Biochemist: A loop tyrosine, flanked by nearby acidic residues, stands out at this site on the endoribonuclease YbeY from the Parcubacteria group. We have an 88-residue minibinder against it.

Target: MSLSLHNRMKFQCSRMIFEVLLRKTRKVLKLKEETISLAIINEREMRNINRQYQGVDASTDVLSFDYGEILLCPAHIKKKYCLKSAREIKEKMRELFVHGLVHIAGFDHKTRKDEEKMSKVEEKILAS

Starting binder: NKKKKKKIKKVKRQMRRLLRKFRDELDLDQRIFIKYSARAVEKMYAKNGNNKEEIKKEIERIKERLKNEAGVSDEIVDKVIKVFESLV

Folding the sequences together gives this model.
């Protein structure tokens, strides 16, 4: 009833870190999904999925789907945020994972006010 | 509209149950397609719930793609489609 992790990359990521973040998120937000799936994929896979479901023929850092599917692309994250170390990439992945969870919980970022609410919740989860 | 929201909540609960039950039998692409398709049907129902013929056409299109493009087993396809059909 927690995290289903699918890591298709040679990039090492601790399942426990994401499980802790999910647990913290459930304490702050109501997540209806009993299982959250996290997939860590390469740029080609991310590009294909983004094209197929979002109509955007490009890789991206994070995608989330209803019913609790989150996709992260470490290679894209490294490039987009100009990160140099695995530690920096993993820290950004944690931030983006929480962002995906908050989005699945029903938060929207169409207005500045919505973005501020999301950011405050995300900070709370990441700090705790 | 109260009725629509209640039906959508029921479909969401049923879908969460199905996805949990079959989580080890679905690969990444299959899960994403099912999850995305569920959202699409739910949105069509929420927006145009009275246009059942349009929703039925989309459900049939999804059924064919689940079987022929995504390679989802007949058992899982039938169960997913049955949940979608509860909206029409």
């Amino acid at each position: 009833m927690s995290l289903s992790l699918h890591n298709r990359m040679k990039f090492q990521c601790s399942r426990m870190i994401f499980e802790v973040l999910l647990r913290k998120t459930r304490k702050v937000l109501k997540l209806k999904e009993e299982t959250i799936s996290l997939a860590i994929i390469n740029e080609r896979e991310m590009r294909n999925i983004n094209r197929q479901y979002q109509g955007v023929d490009a890789s991206t850092d994070v995608l989330s789907f209803d019913y609790g599917e989150i996709l992260l692309c470490p290679a894209h994250i490294k490039k987009k945020y100009c990160l140099k170390s695995a530690r920096e990439i993993k820290e950004k992945m944690r931030e983006l994972f929480v962002h995906g969870l908050v989005h699945i919980a029903g938060f929207d970022h169409k207005t500045r006010k919505d973005e501020e609410k999301m950011s405050k919740v995300e900070e709370k989860i990441l700090a705790s | 509209n109260k009725k629509k929201k209640k039906k959508i909540k029921k479909v969401k609960r049923q879908m969460r149950r199905l996805l949990r039950k079959f989580r080890d039998e679905l690969d990444l692409d299959q899960r994403i397609f099912i999850k995305y398709s569920a959202r699409a049907v739910e949105k069509m129902y929420a927006k145009n719930g009275n246009n059942k013929e349009e929703i039925k056409k989309e459900i049939e299109r999804i059924k064919e793609r689940l079987k022929n493009e995504a390679g989802v087993s007949d058992e899982i396809v039938d169960k997913v489609i049955k949940v979608f059909e509860s909206l029409v």

How do they meet?

Structural biologist: That tyrosine, the target's Tyr67, lies between binder helices 1 and 2. Helix 2 also covers a hydrophobic patch formed by the target's Ile49, Tyr53, Phe65 and Leu71. Every structure and binding outcome here is computed rather than measured.

Biochemist: The first mutant combines R20K and R23M in helix 1 with Y36V in helix 2. What happens?

Structural biologist: The predicted effect is positive, and this becomes the working design. Lys20 keeps the salt bridge to the target's Glu34, and Met23 rests against its Thr35, which arginine only grazed. Val36 touches the target's Phe65 as well as Tyr53. Closer nonpolar packing may help, but no swap can take individual credit.

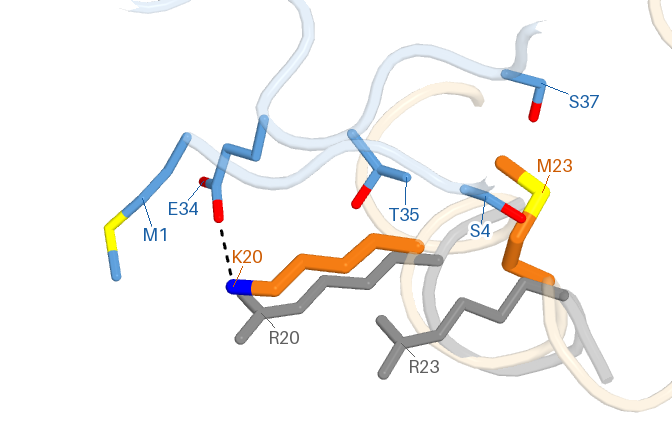
R20K and R23M near the target's Glu34 and Thr35, with old side chains gray, new ones orange and target residues blue. Only one of the repeated predictions is pictured each time, with dashes for its possible hydrogen bonds; the discussion ignores those that don't recur across predictions.

Biochemist: What about R31K, in helix 2?

Structural biologist: Its predicted effect is negative. Arg31 forms a salt bridge with the target's Glu69, whereas lysine hydrogen-bonds to the target's Ser37 instead. The binder's Lys35 also loses its hydrogen bond to the Tyr67 backbone. Charge alone seems insufficient, perhaps because arginine's reach matters.

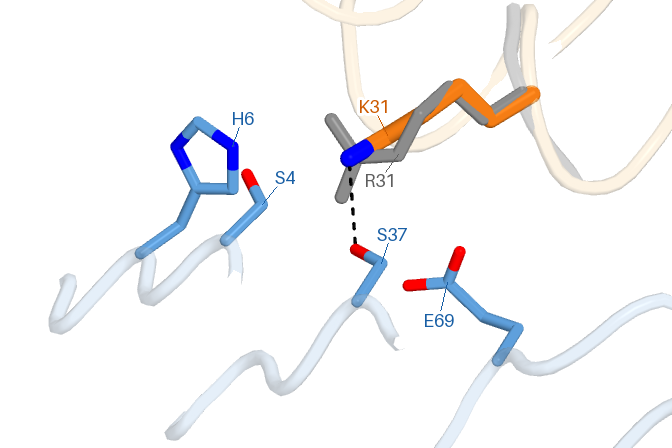
R31K beside the target's Ser37 and Glu69.

Biochemist: And I32L with E42D, on the same helix?

Structural biologist: The pair has a positive predicted effect and joins the working design. Leu32 stays on the hydrophobic patch, though it gives up Leu71. The shorter Asp42 still hydrogen-bonds to Tyr67 without lying against it, and the binder's Lys35 loses some packing with Glu69. These contacts don't explain the gain, although leucine generally suits helices better than isoleucine.

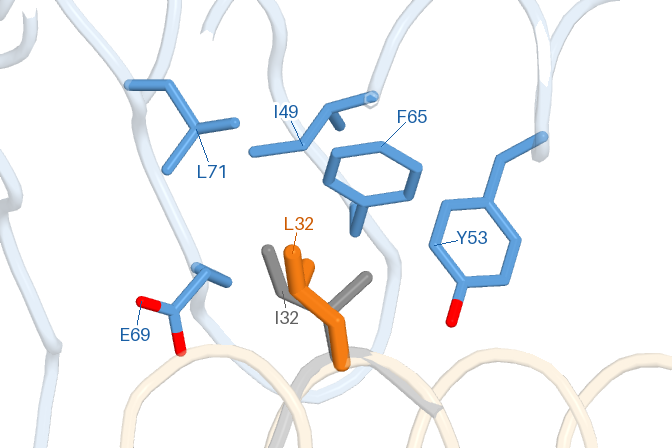
I32L among the target's Ile49, Tyr53, Phe65, Glu69 and Leu71.

Biochemist: How does M15L in helix 1 fare alongside V36A and R39Q?

Structural biologist: The predicted effect is strongly negative. Met15 lies against Tyr67, but leucine finds no lasting partner. Ala36 keeps Tyr53 and loses Phe65, while Gln39 trades arginine's salt bridge with the target's Asp66 for contact with Tyr53. The binder settles differently, with helix 1 making altered contacts around Tyr67. Any of these swaps could contribute.

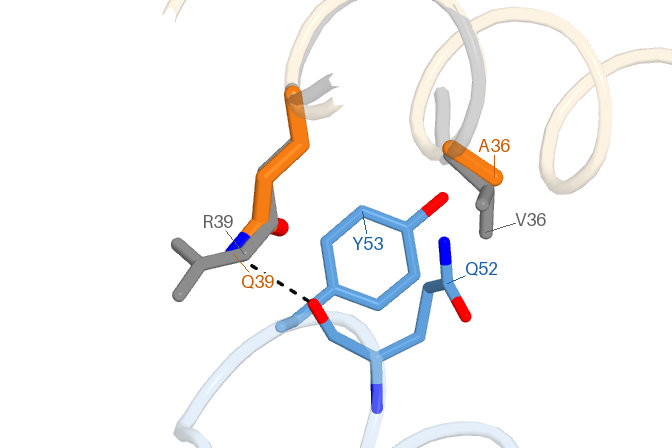
R39Q and V36A near the target's Gln52 and Tyr53, with the old binder laid onto the new pose.

Biochemist: What does R31A do by itself?

Structural biologist: It has a large negative effect in the prediction. Alanine cannot pair with Glu69 and makes no steady contact, and the neighboring Leu32 loses Glu69 too. The binder's Leu28 picks up the target's Arg8, but that apparently cannot replace the salt bridge.

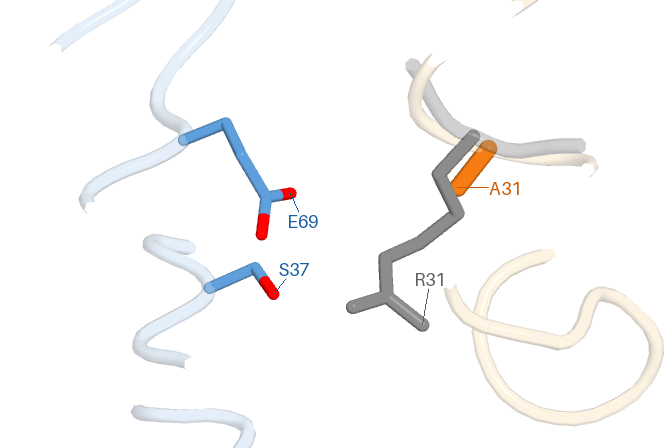
R31A with the target's Ser37 and Glu69.

Biochemist: Take D29L and K35S in helix 2, plus G71K in a binder loop.

Structural biologist: Together their predicted effect is sharply negative. Lys35 bridges to Glu69 and hydrogen-bonds to the target backbone at Tyr67 and Gly68. Serine touches Tyr67 and hydrogen-bonds to Glu69, but loses the charge pairing and backbone bonds, a plausible cost. Leu29 gains Ile49, and the binder's position 71 stays off the interface. Its Arg16 also switches from the target's Glu33 to Glu34.

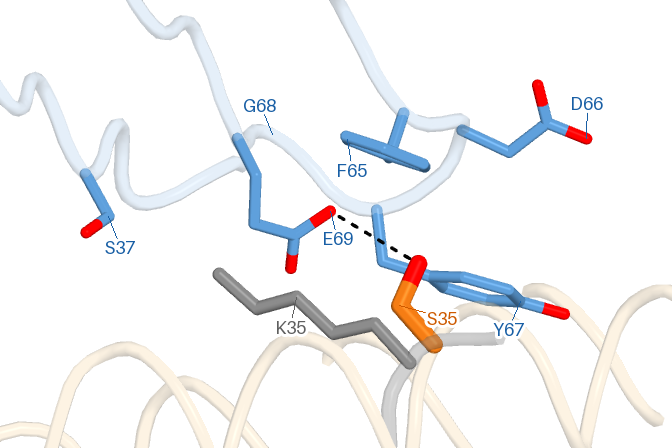
K35S beside the target's Tyr67, Gly68 and Glu69.

Biochemist: Suppose L32I comes with R39H?

Structural biologist: The predicted effect is heavily negative. Ile32 keeps Ile49 and Glu69 but misses Tyr53 and Phe65. His39, shorter than arginine and mostly uncharged, leaves Asp66 for Tyr53. Since isoleucine reaches both aromatic rings in the starting design, I suspect the lost salt bridge, though it isn't isolated here.

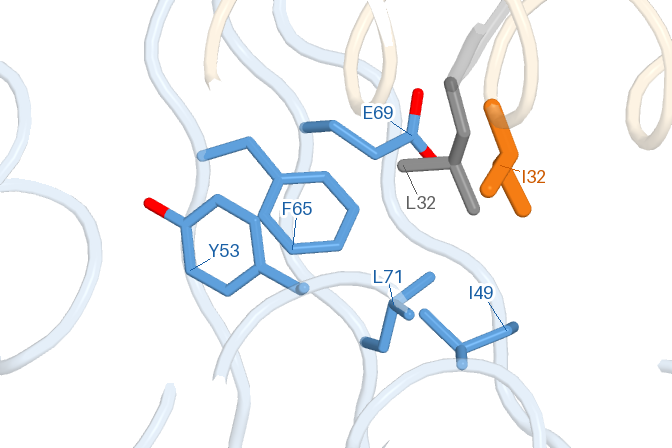
L32I with the target's Ile49, Tyr53, Phe65 and Glu69.

Biochemist: What comes of R31N?

Structural biologist: A strongly negative predicted effect, with no reliable placement of the binder. Asparagine is polar, but presumably too short and lacking the charge to replace arginine opposite Glu69.

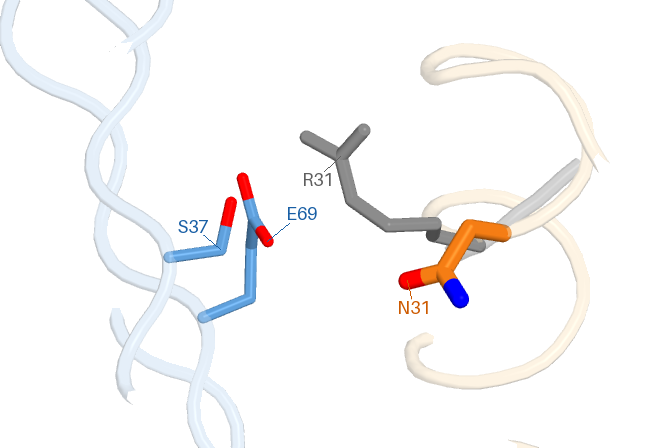
R31N near the target's Ser37 and Glu69.

Biochemist: And R39K?

Structural biologist: The predicted effect is neutral, so the working design keeps arginine. Lysine preserves both the packing and the salt bridge with Asp66. Either long, positive side chain appears to serve here.

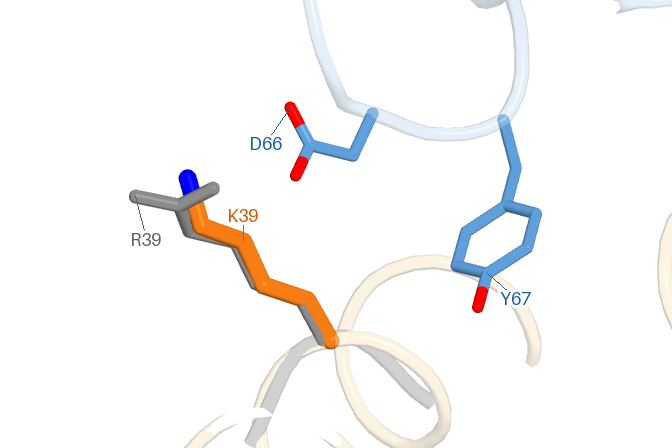
R39K beside the target's Asp66 and Tyr67.

Biochemist: How about L28I and D29H, early in helix 2?

Structural biologist: That mutant's predicted effect is negative. Leu28 touches the target's Ala39 and Leu71, while isoleucine retains only Leu71. His29 merely brushes Tyr53, as aspartate does. Branching nearer the backbone may fit position 28 less well, though the histidine could also matter.

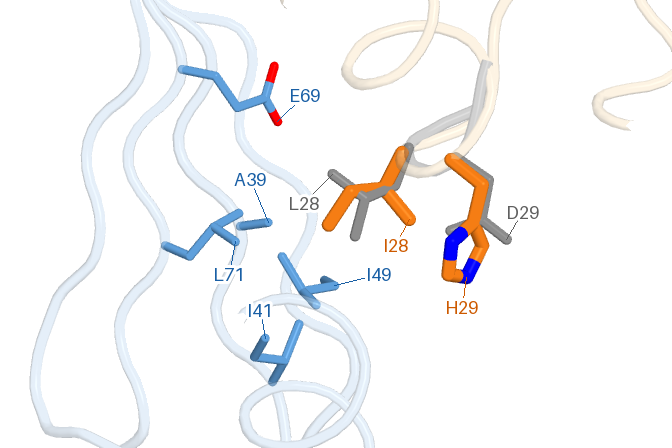
L28I and D29H near the target's Ala39, Ile49 and Leu71.

Biochemist: What follows from D29Q and V36Y, with K63R in helix 3?

Structural biologist: The effect is predicted to be negative. Tyrosine at 36 keeps Tyr53 but loses valine's contact with Phe65. Gln29 only skims the target around Ile49 and Tyr53, and position 63 makes no steady contact either way. This fits a preference for valine at 36 without proving it.

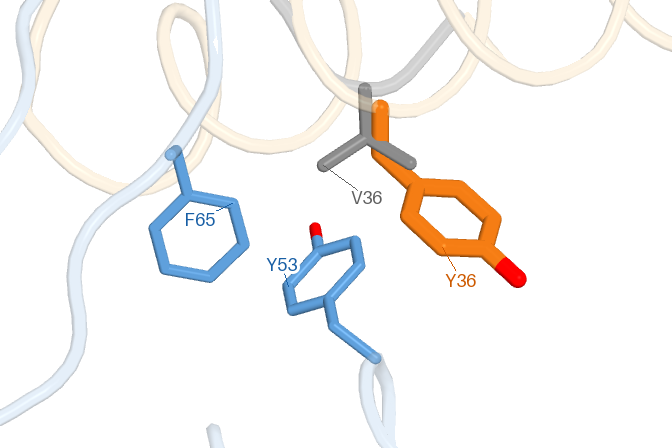
V36Y with the target's Tyr53 and Phe65.

Biochemist: Now M15H, L32T and F33M together?

Structural biologist: Their predicted effect is severely negative, and the binder's position becomes uncertain. Met15 against Tyr67 and Leu32 on the hydrophobic patch both give way to more polar residues, which probably suit those surfaces poorly. Phe33 has little contact with Tyr53 to lose.

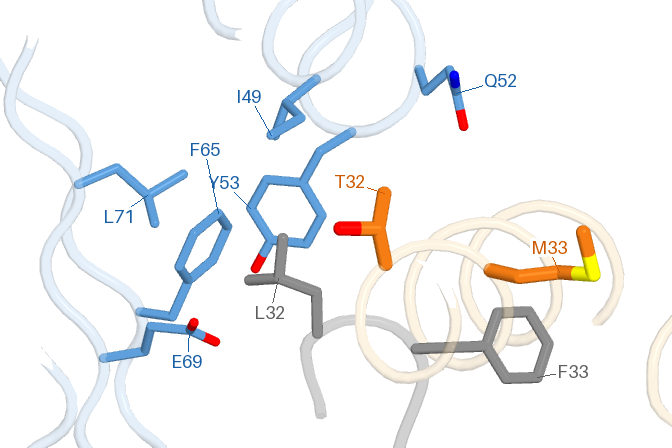
L32T and F33M near the target's Ile49, Tyr53 and Phe65.

Biochemist: What about K12H and L19K in helix 1, with L28I?

Structural biologist: The prediction shows a large negative effect and no dependable binding arrangement. Lys12 and Leu19 both flank Tyr67 in the working design, and Leu28 covers Ala39 and Leu71. Shortening position 12 and charging position 19 may spoil the tyrosine's surroundings, but the swaps can't be separated.

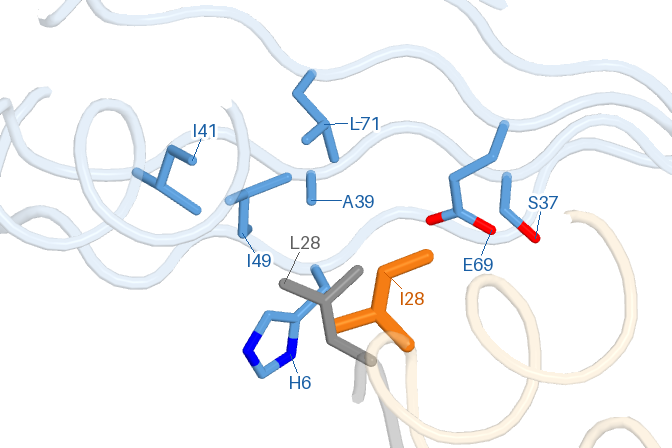
L28I near the target's Ala39 and Leu71, with the mutant laid onto the earlier design's pose.

Biochemist: Where does R31T land?

Structural biologist: Far on the negative side in predicted effect, without a trustworthy complex. Threonine is short and uncharged, so losing the Glu69 salt bridge is again the likely cause.

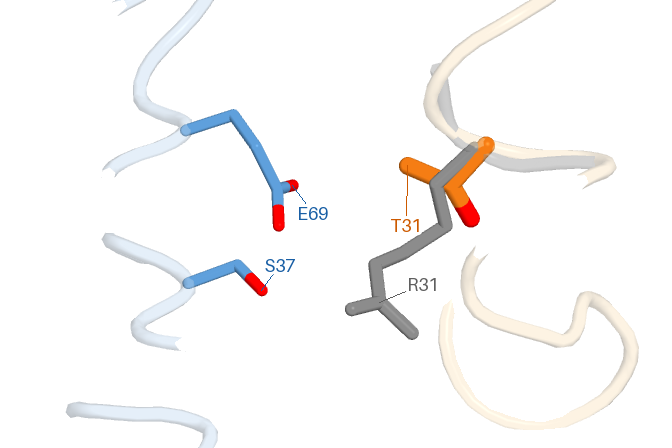
R31T beside the target's Ser37 and Glu69.

Biochemist: And R31K combined with L28M and A38S?

Structural biologist: The predicted effect is strongly negative, and no convincing docking emerges. The swaps alter Arg31's pairing with Glu69, Leu28's fit against Ala39 and Leu71, and Ala38's small nonpolar contact with Tyr67. R31K alone costs less, suggesting that one or both companions add to the damage.

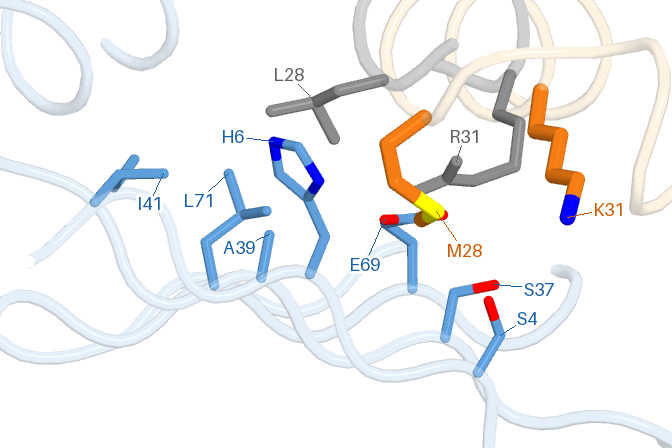
L28M and R31K near the target's Ala39, Glu69 and Leu71, with the mutant laid onto the earlier design's pose.

Biochemist: What does M15L do alone?

Structural biologist: Its predicted effect is markedly negative. Leucine loses methionine's contact with Tyr67 and the binder moves: Leu32 leaves Tyr53, and Val36 leaves both Tyr53 and Phe65. A new salt bridge from the binder's Asp29 to the target's Arg8 doesn't compensate. Methionine's flexible, unbranched chain seems to fit against Tyr67 in a way that steadies the wider interface.

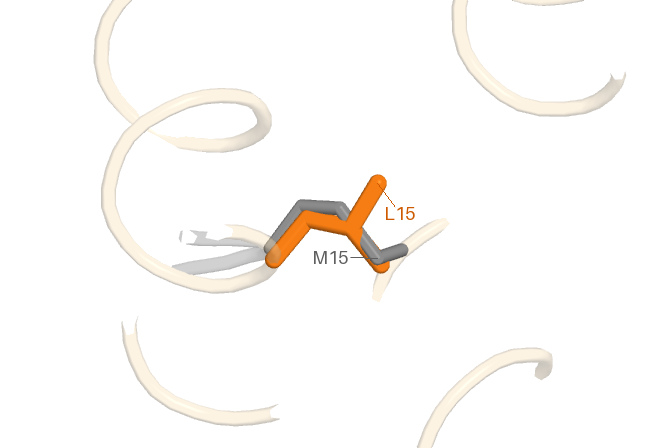
M15L, with the old binder laid onto the new pose and no target residue close enough to draw.

Biochemist: How do D29P, L32V and D42K fare?

Structural biologist: They have a large negative predicted effect. The smaller Val32 holds Tyr53 and Phe65 but loses Ile49 and Glu69. Pro29 still only grazes Tyr53 and may strain the helix. Lys42 keeps the hydrogen bond to Tyr67, although the binder's Lys12 loses that ring. New contacts from its Phe33 and Lys35 seem not to offset this.

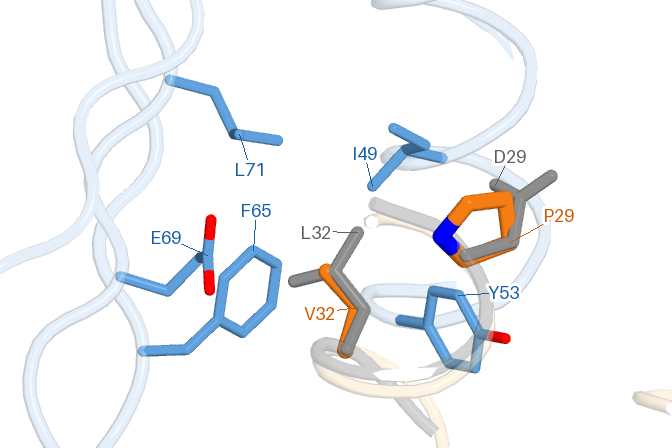
L32V and D29P near the target's Ile49, Tyr53 and Phe65.

Biochemist: And K12R, in helix 1?

Structural biologist: The predicted effect is positive, and the working design takes it up. Arginine keeps lysine's contact with Tyr67, reaches the target's Phe107 and forms a salt bridge with its Asp108. The broad guanidinium group can both lie against aromatic rings and pair with an acid, which probably explains the gain.

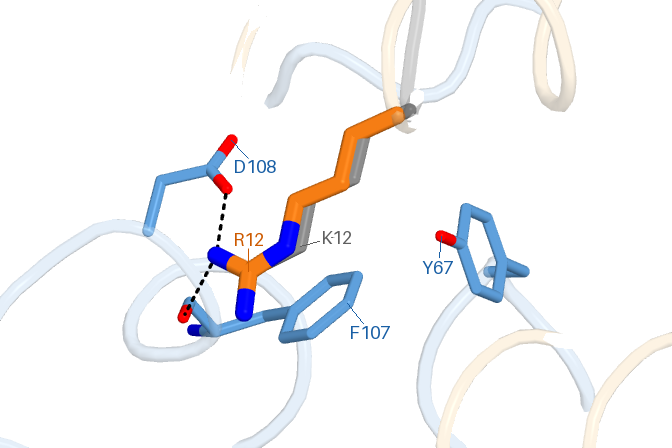
K12R with the target's Tyr67, Phe107 and Asp108.

Biochemist: Which design is best overall?

Structural biologist: That one, carrying K12R, R20K, R23M, I32L, Y36V and E42D. It is predicted to be far better than the start, with a confidently modelled interface.

Final binder: NKKKKKKIKKVRRQMRRLLKKFMDELDLDQRLFIKVSARAVDKMYAKNGNNKEEIKKEIERIKERLKNEAGVSDEIVDKVIKVFESLV

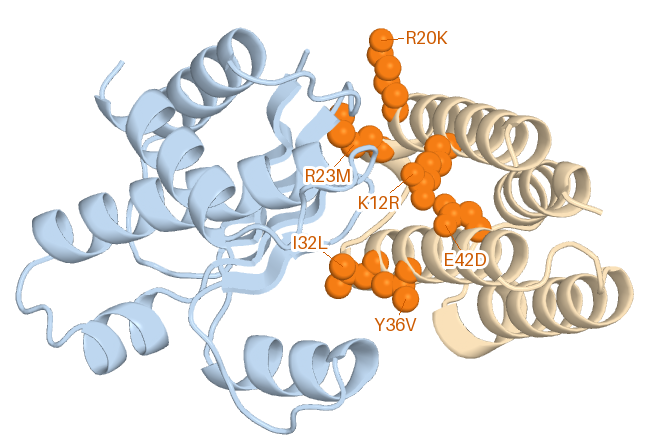
The whole final complex, with the target pale blue, the binder pale orange and side chains that differ from the start as orange spheres.

Biochemist: So what does this target want from a binder?

Structural biologist: The predictions favor nonpolar packing bordered by long, positive side chains. Around the target's Tyr67, the binder keeps Met15, Leu19 and Ala38, with the clearest evidence for methionine. Leu28, Leu32 and Val36 cover the hydrophobic patch and Met23 meets Thr35, though support for these comes from combined swaps.

Among charges, the predictions favor arginine at 31 for Glu69, arginine at 12 for Phe107 and Asp108, and arginine or lysine at 39 for Asp66. Lys35 also pairs with Glu69, while Arg16 and Lys20 meet Glu33 and Glu34.

They disfavor leucine at 15 and every replacement tried at 31, even lysine. More tentatively, avoid small or polar residues at 32, isoleucine at 28, and loss of the positive charge at 35 or 39.